Side-chain substitutions in an antibody Fv against ClpS

The target was the ATP-dependent Clp protease adapter protein ClpS from Rhodobacterales.

Target sequence: MALPLGNTRSMLSNVTLMADRKDNDDNDVGVALDVKPKTKRPPLYKVMILNDDFTPMEFVVMVLERFFGMSHAQSFELMLTVHKKGLAVVGVYSHEIAETKVAQVMDFAQRHQHPLQCTMEKE

Starting Fv, numbered sequentially along each chain: VH: QVQLVQSGGGLVQPGGSLRVSCAASGFTFSDYYMDWVRQAPGKGFEWVGRSRSKALGYTTEYAASVRGRFTISRHTSEDLLYLELNTVKTEDTAVYFCARLPLGNRGSGFHHGPLDIWGQGTMVTVSS VL: DIQMTQSPSSVSASVGDRVIITCRASQGIAEFLAWYQQKPGRAPRLLIYDASKLQSGVPSRFSGRGSGTEFTLTINSLQPEDFATYYCQQTVSSPLTFGGGTKVEIK

Folding the sequences together gives this model.
Amino acid sequence: MALPLGNTRSMLSNVTLMADRKDNDDNDVGVALDVKPKTKRPPLYKVMILNDDFTPMEFVVMVLERFFGMSHAQSFELMLTVHKKGLAVVGVYSHEIAETKVAQVMDFAQRHQHPLQCTMEKE
Amino acid sequence: QVQLVQSGGGLVQPGGSLRVSCAASGFTFSDYYMDWVRQAPGKGFEWVGRSRSKALGYTTEYAASVRGRFTISRHTSEDLLYLELNTVKTEDTAVYFCARLPLGNRGSGFHHGPLDIWGQGTMVTVSS
Amino acid sequence: DIQMTQSPSSVSASVGDRVIITCRASQGIAEFLAWYQQKPGRAPRLLIYDASKLQSGVPSRFSGRGSGTEFTLTINSLQPEDFATYYCQQTVSSPLTFGGGTKVEIK
Repeated sequence: MALPLGNTRSMLSNVTLMADRKDNDDNDVGVALDVKPKTKRPPLYKVMILNDDFTPMEFVVMVLERFFGMSHAQSFELMLTVHKKGLAVVGVYSHEIAETKVAQVMDFAQRHQHPLQCTMEKE
Repeated sequence: QVQLVQSGGGLVQPGGSLRVSCAASGFTFSDYYMDWVRQAPGKGFEWVGRSRSKALGYTTEYAASVRGRFTISRHTSEDLLYLELNTVKTEDTAVYFCARLPLGNRGSGFHHGPLDIWGQGTMVTVSS
Repeated sequence: DIQMTQSPSSVSASVGDRVIITCRASQGIAEFLAWYQQKPGRAPRLLIYDASKLQSGVPSRFSGRGSGTEFTLTINSLQPEDFATYYCQQTVSSPLTFGGGTKVEIK
């Protein structure tokens, strides 16, 4: 339980066992032996774009290029998928990154007066 | 009756300016996207640009060939669409058409579409 | 930019003939293609939208089909008023682009 005294750093503590990847059967909560299971992964979240009748197709392409790093060809194809299927997954991220992507898209669409919806759900 | 009636145009020297107008009637003009399309003599069509609906702030978009030289605008109370041609070149010689896109809220998905109503066209000739 | 290639550039035909005009897109555009008719000195008239849907007031002898990159306009039983130039247009992505046209002439 010896946390570093960082004033501005996140809680990612420097409490580290050696490069030994084996779980030590000594404890899960102890000081030097508090290792996290390395096979346990945080849940991932799908970020999705939804179809609507008002957002221009070219605006959707721009969103995919700008916020999801897609090429023009990839963005165009995915925009058509959203149009045809009603929605499409545009990326899979950690919870915090997915929230950021959703917020970025929603804010951008709102500032440009488009009703485009972006949402996320657990994978 | 839904129609688009154009006016303006004529002869202009290279580097000059002029404005062409498009008067809408028979529909709620502010609800519709409006395009300008041109046709050089004996040639096919080139899209010039777009004015989006009032709901989208009448934002505009231009073809690369005219961006920075042409301006699309609307007269908000008179149902007029304008195309201002500035710094014109001989390559801008064409018949200019205004045209309407169908409403984007038809349930067909993201806004797109053909040009369902066209004005009669306005000739612009750029010649020294 | 999406290039639209139209063929043939012209066709000579007689009244009553079936005329087929082809349009090809340089990339997939799903069904988002329109067909227009233009007579000399006149504005274009929308015939077909979304590849196959007939615009109101257009005679049923006009039909369209296709999806993706390949599209056709068919005129069944050509009439005297059908001698004109026909254009396709992709309706999905700016800059909106048109085919080069097909002139249908009387034989």

All structures and outcomes here were computed, and none was confirmed by experiment.

1. VH A55R in CDR-H2 was combined with VH G113Y in CDR-H3. The alanine grazed target Q113, and the glycine had no steady contact. The variant showed greatly improved predicted binding and became the reference. VH R55 packed on target F54 and hydrogen-bonded to the target Q113 backbone, while VH Y113 both packed against and hydrogen-bonded to target E58. The longer side chains probably helped by reaching surface the small ones had left unused.

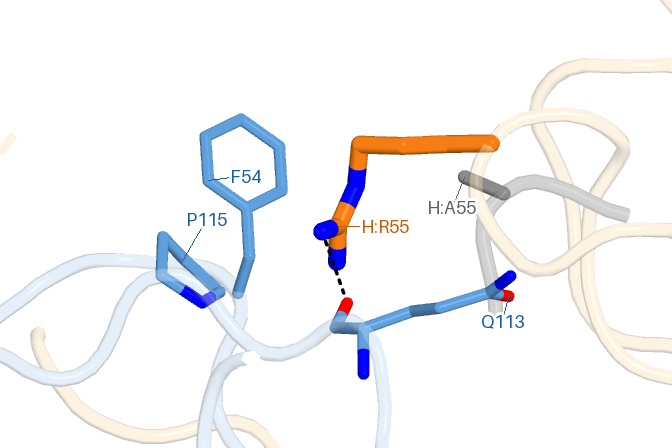
VH A55R beside target F54, Q113 and P115, with the old side chain gray, the new one orange and target residues blue. Throughout, dashed lines are the polar contacts of just the one model drawn; some don't hold up in repeat predictions, and the text doesn't count them.

2. VL G28Y and VL F32I altered CDR-L1, where G28 brushed target F76 and F32 lay against target M57, F76, L80 and H83. With both in place, the Fv was predicted to bind much more loosely. VL Y28 reached target K84, but VL I32 kept only target M57. Isoleucine may have been too small to span this largely hydrophobic helical surface, although the tyrosine could share the blame.

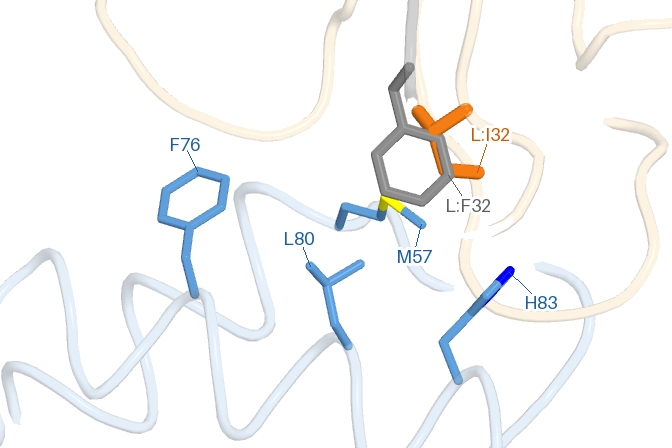
VL F32I with target M57, F76, L80 and H83.

3. VH N105R and VH G107H in CDR-H3 came with VL S94Y in CDR-L3. VH N105 skimmed target D53, VH G107 bonded to it through the backbone, and VL S94 hydrogen-bonded to target E58 through both backbone and side chain. According to the model, the trio sharply decreased binding. The D53 contacts persisted, but VL Y94 only grazed target P56 and E58, and VH Y113 lost its E58 hydrogen bond. Disruption around that glutamate was a plausible cause.

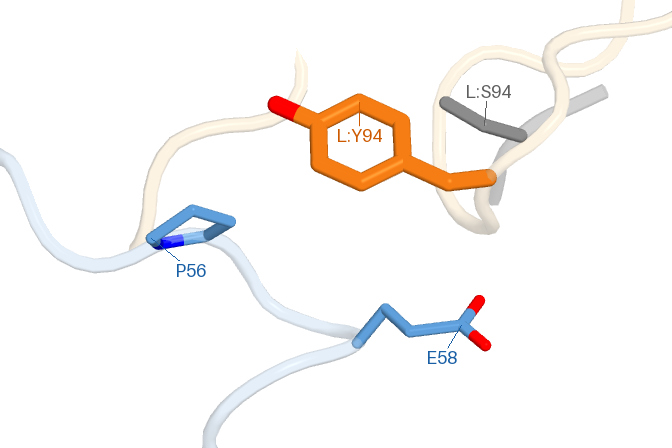
VL S94Y with target P56 and E58.

4. VH R55V and VL V92G replaced the arginine that engaged target F54 and Q113 and the CDR-L3 valine that packed on target F76. On this prediction, the pair would make binding far weaker. No reliable pose emerged, so new contacts could not be read. Both substitutions shortened contacting side chains, and either could have been responsible.

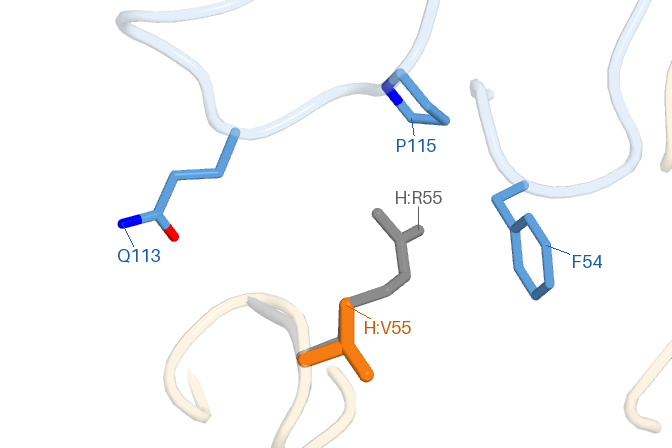
VH R55V near target F54, Q113 and P115, with the variant laid onto the earlier design's pose.

5. VH G109H changed a CDR-H3 glycine whose backbone hydrogen-bonded to target D53. The variant showed severely reduced predicted binding, and the model could not place it with confidence. With no side chain, glycine can approach closely and adopt backbone angles that other residues resist. Histidine may have denied the loop that space or that shape.

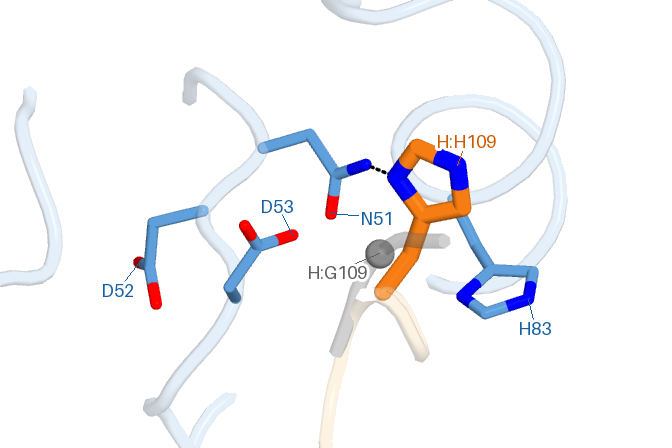
VH G109H with target N51, D52, D53 and H83.

6. VH G57L in CDR-H2 was tried with VL A30V and VL F32L. VH G57 barely reached target Q113, VL A30 packed on target F76 and L80, and VL F32 covered target M57, F76, L80 and H83. Carrying all three, the Fv was expected to bind far more loosely. VH L57 found no steady partner, VL V30 retained only L80, and VL L32 only M57. Thinner CDR-L1 packing offered a likely explanation, though no substitution was isolated.

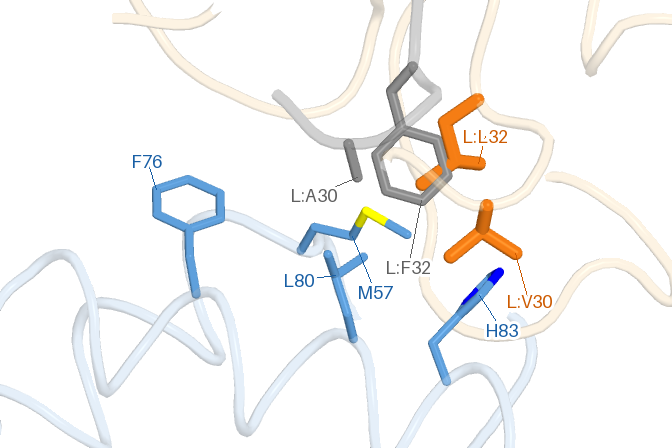
VL F32L and VL A30V with target M57, F76, L80 and H83.

7. VH F110I changed the CDR-H3 residue nestled among target N51, D52, T55, M57, V60, M79, V82, H83 and L116. Its backbone also hydrogen-bonded to target N51, D52 and H83. According to the model, the substitution decreased binding drastically, leaving no trustworthy pose. Being hydrophobic was apparently not enough: the shorter, branched isoleucine probably could not fill a pocket that suited a flat aromatic ring.

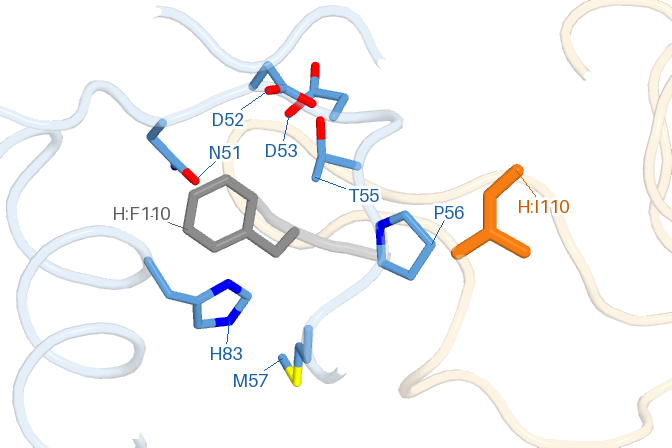
VH F110I among target N51, D52, D53, T55, P56, M57 and H83, with the variant laid onto the earlier design's pose.

8. VH Y33V in CDR-H1 was paired with VL F32L. The tyrosine lightly touched target P56 and H114, while the phenylalanine lay across target M57, F76, L80 and H83. On this prediction, binding would be much weaker. VH V33 had no steady contact, VL L32 again held only M57, and VH Y113 came away from target E58. Every replacement of VL F32 had now narrowed its contacts, suggesting that the ring mattered, but each had come with other substitutions.

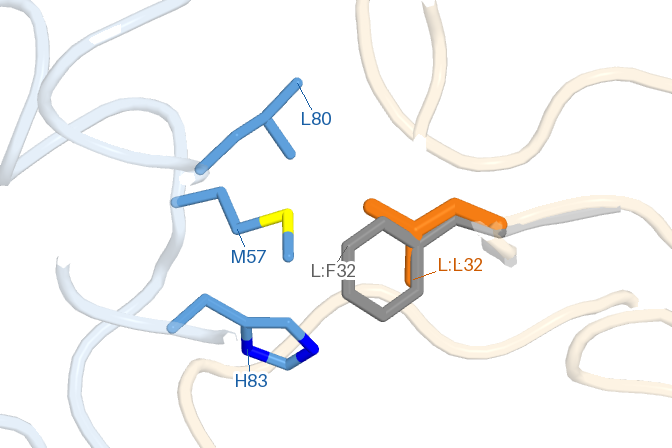
VL F32L with target M57, L80 and H83, with the old binder laid onto the new pose.

9. VL I29W enlarged a CDR-L1 residue that only brushed target F76. The variant showed greatly reduced predicted binding. Tryptophan made no more contact than isoleucine had, but the heavy chain's interactions shifted. VH R50 and R52 gained salt bridges to target E58, while VH R55 left target F54 and VH S108 lost its bond to target D53. The bulky ring may have distorted CDR-L1 and unsettled the whole fit.

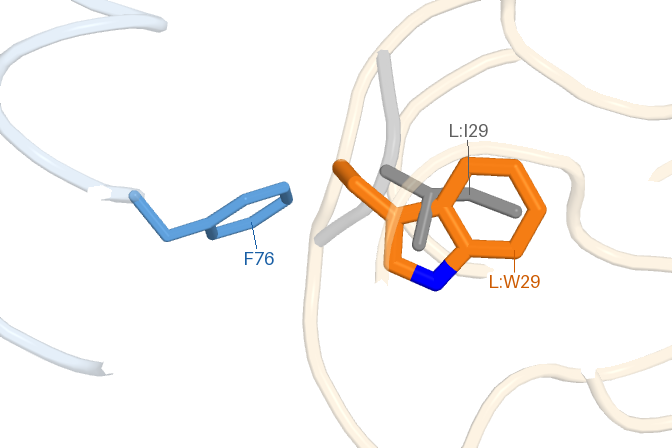
VL I29W near target F76, with the old binder laid onto the new pose.

10. VH N105G removed a CDR-H3 side chain at a position that skimmed target D53. With this substitution, the Fv was predicted to bind more tightly, and the variant became the reference. The glycine remained just as peripheral, so the contacts did not explain the gain. Extra backbone freedom may have let the loop settle more comfortably.

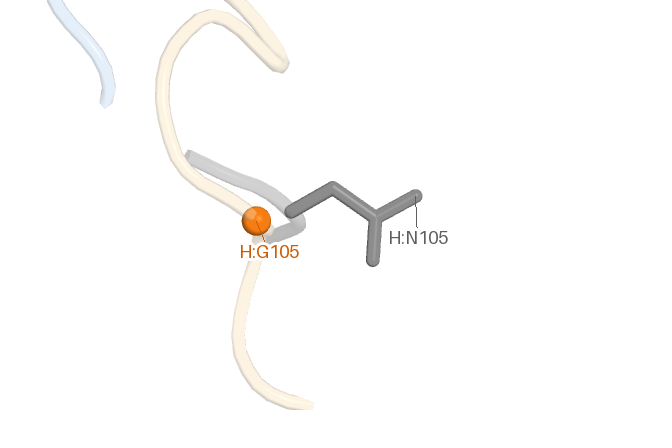
VH N105G, with the old binder laid onto the new pose and no target residue close enough to be drawn.

11. VL G28S accompanied VL S94G. The glycine grazed target F76, and the serine held target E58 through both backbone and side chain. According to the model, the pair decreased binding substantially. VL S28 added no contact, VL G94 kept only the backbone bond, and VH Y113 lost its hold on E58. As with VL S94Y, losing the serine hydroxyl coincided with disruption there, hinting that it helped organize the site.

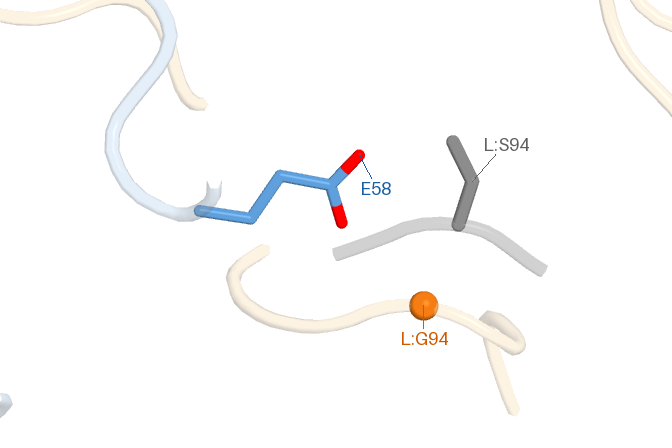
VL S94G with target E58.

12. VH R106K and VH H111M in CDR-H3 were combined with VL Q27E in CDR-L1. VH R106 barely met target D53, VH H111 made backbone-to-backbone hydrogen bonds with target T55 and M57, and VL Q27 hydrogen-bonded to target H72. On this prediction, binding would be stronger, and all three entered the reference. Each new residue kept its predecessor's contacts, leaving the gain unexplained. Methionine could supply the same backbone bonds as histidine, and glutamate could still accept a hydrogen bond.

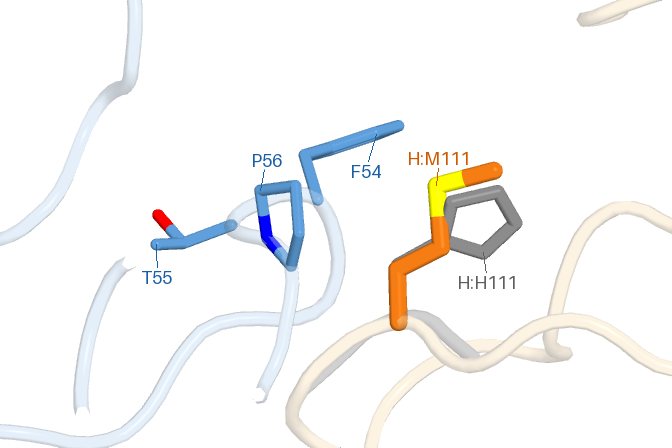
VH H111M with target F54, T55 and P56.

13. VL V92L lengthened the CDR-L3 side chain resting on target F76. The variant showed essentially unchanged predicted binding and was not kept. Leucine reached target M57 as well as F76, but VL F32 lost its packing on target H83. One contact may simply have offset the other.

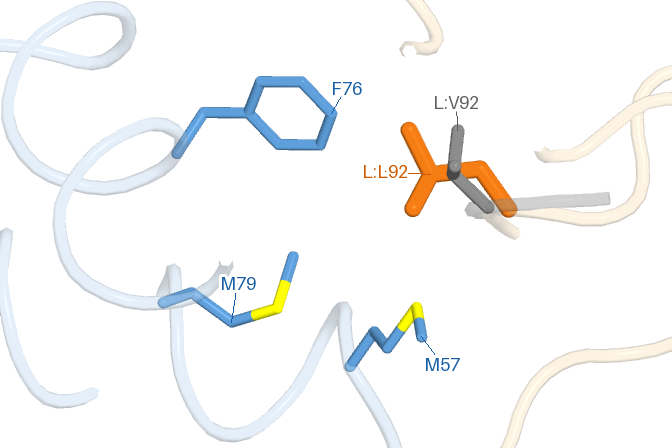
VL V92L with target M57, F76 and M79.

14. VH Y113S replaced the tyrosine that packed against and hydrogen-bonded to target E58. With serine there, the Fv was expected to bind far more loosely. VH S113 made no steady contact, and VH R55 lost its bond to the target Q113 backbone. A hydroxyl apparently needed the ring's reach to be useful. This single substitution supported a real role for the tyrosine in the first variant's gain.

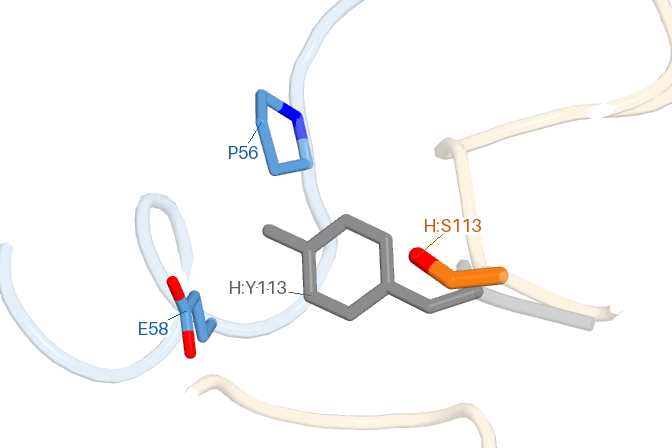
VH Y113S with target P56 and E58.

15. VL I29N put a polar residue in place of the isoleucine that brushed target F76. According to the model, it left binding about the same, and the reference stood. Asparagine touched F76 just as lightly. Set beside VL I29W, this suggested that the position was more sensitive to bulk than to polarity.

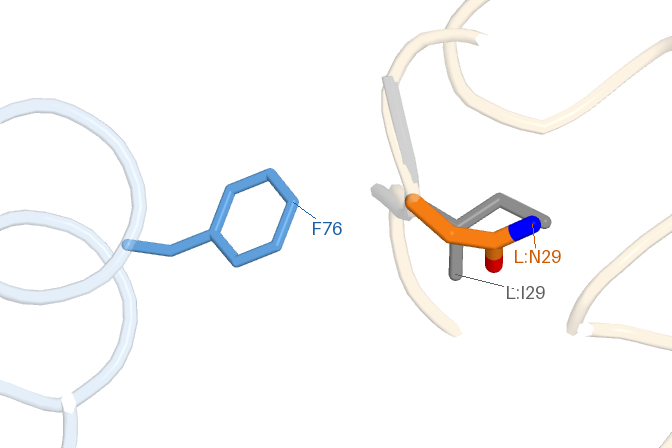
VL I29N near target F76.

16. VL G28A added a methyl group to the CDR-L1 glycine that grazed target F76. On this prediction, binding would be virtually no different, so the reference was retained. Alanine stayed at the fringe of the interface. Glycine thus seemed dispensable here, although serine and tyrosine, tried only in combinations, might behave differently.

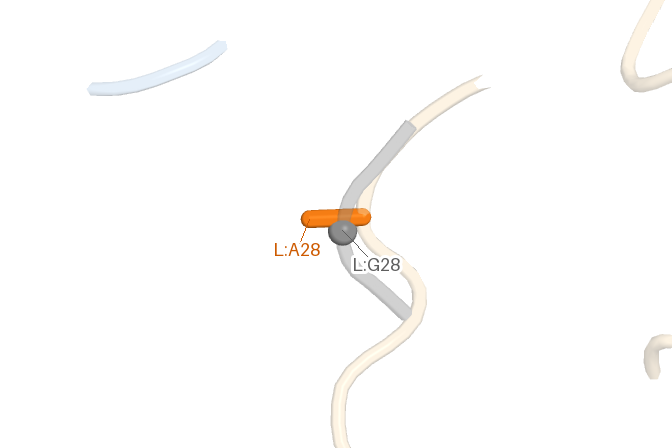
VL G28A, with no target residue close enough to be drawn.

The best design was variant 12, carrying VH A55R, N105G, R106K, H111M and G113Y together with VL Q27E. It had a confidently modelled interface and was predicted to bind far better than the starting Fv.

Final sequence: VH: QVQLVQSGGGLVQPGGSLRVSCAASGFTFSDYYMDWVRQAPGKGFEWVGRSRSKRLGYTTEYAASVRGRFTISRHTSEDLLYLELNTVKTEDTAVYFCARLPLGGKGSGFMHYPLDIWGQGTMVTVSS VL: DIQMTQSPSSVSASVGDRVIITCRASEGIAEFLAWYQQKPGRAPRLLIYDASKLQSGVPSRFSGRGSGTEFTLTINSLQPEDFATYYCQQTVSSPLTFGGGTKVEIK

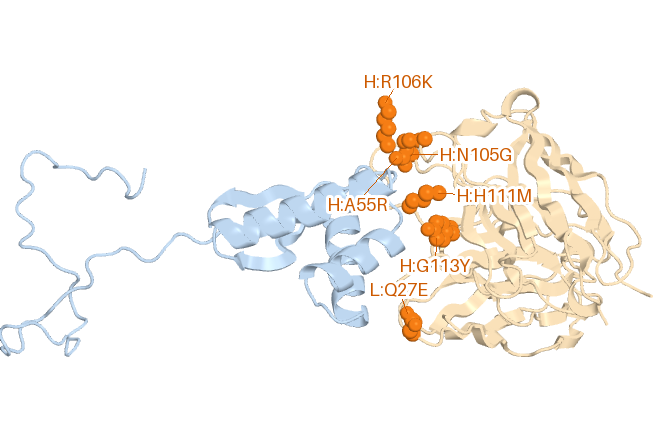
The whole final complex, with the target pale blue, the binder pale orange and side chains that differ from the start as orange spheres.

Against ClpS, the predictions favored a CDR-H3 that placed VH F110 in the pocket between the target's N51–P56 loop and neighboring helices. Backbone hydrogen bonds from VH residues 107–111 framed that ring, with glycine preferred at VH 109 and, just outside this stretch, at VH 105. Target E58 was best served by the long reach of VH Y113 and probably by the small hydroxyl side chain of VL S94.

Around this core, the favored design laid aromatic VL F32, small VL A30 and aliphatic VL V92 on the helical surface around target F76 and L80. VH R55 reached target F54 and Q113, while acidic VL E27 and E31 met target H72 and K84. Evidence for these residues came mostly from combined substitutions or contacts alone.

The clearest things to avoid were isoleucine in place of VH F110, a short side chain at VH 113, and bulk at VH 109 or VL 29. Aliphatic replacements for VL F32 also looked risky. Modest changes at VL 28, 29 and 92 were tolerated but brought no predicted gain.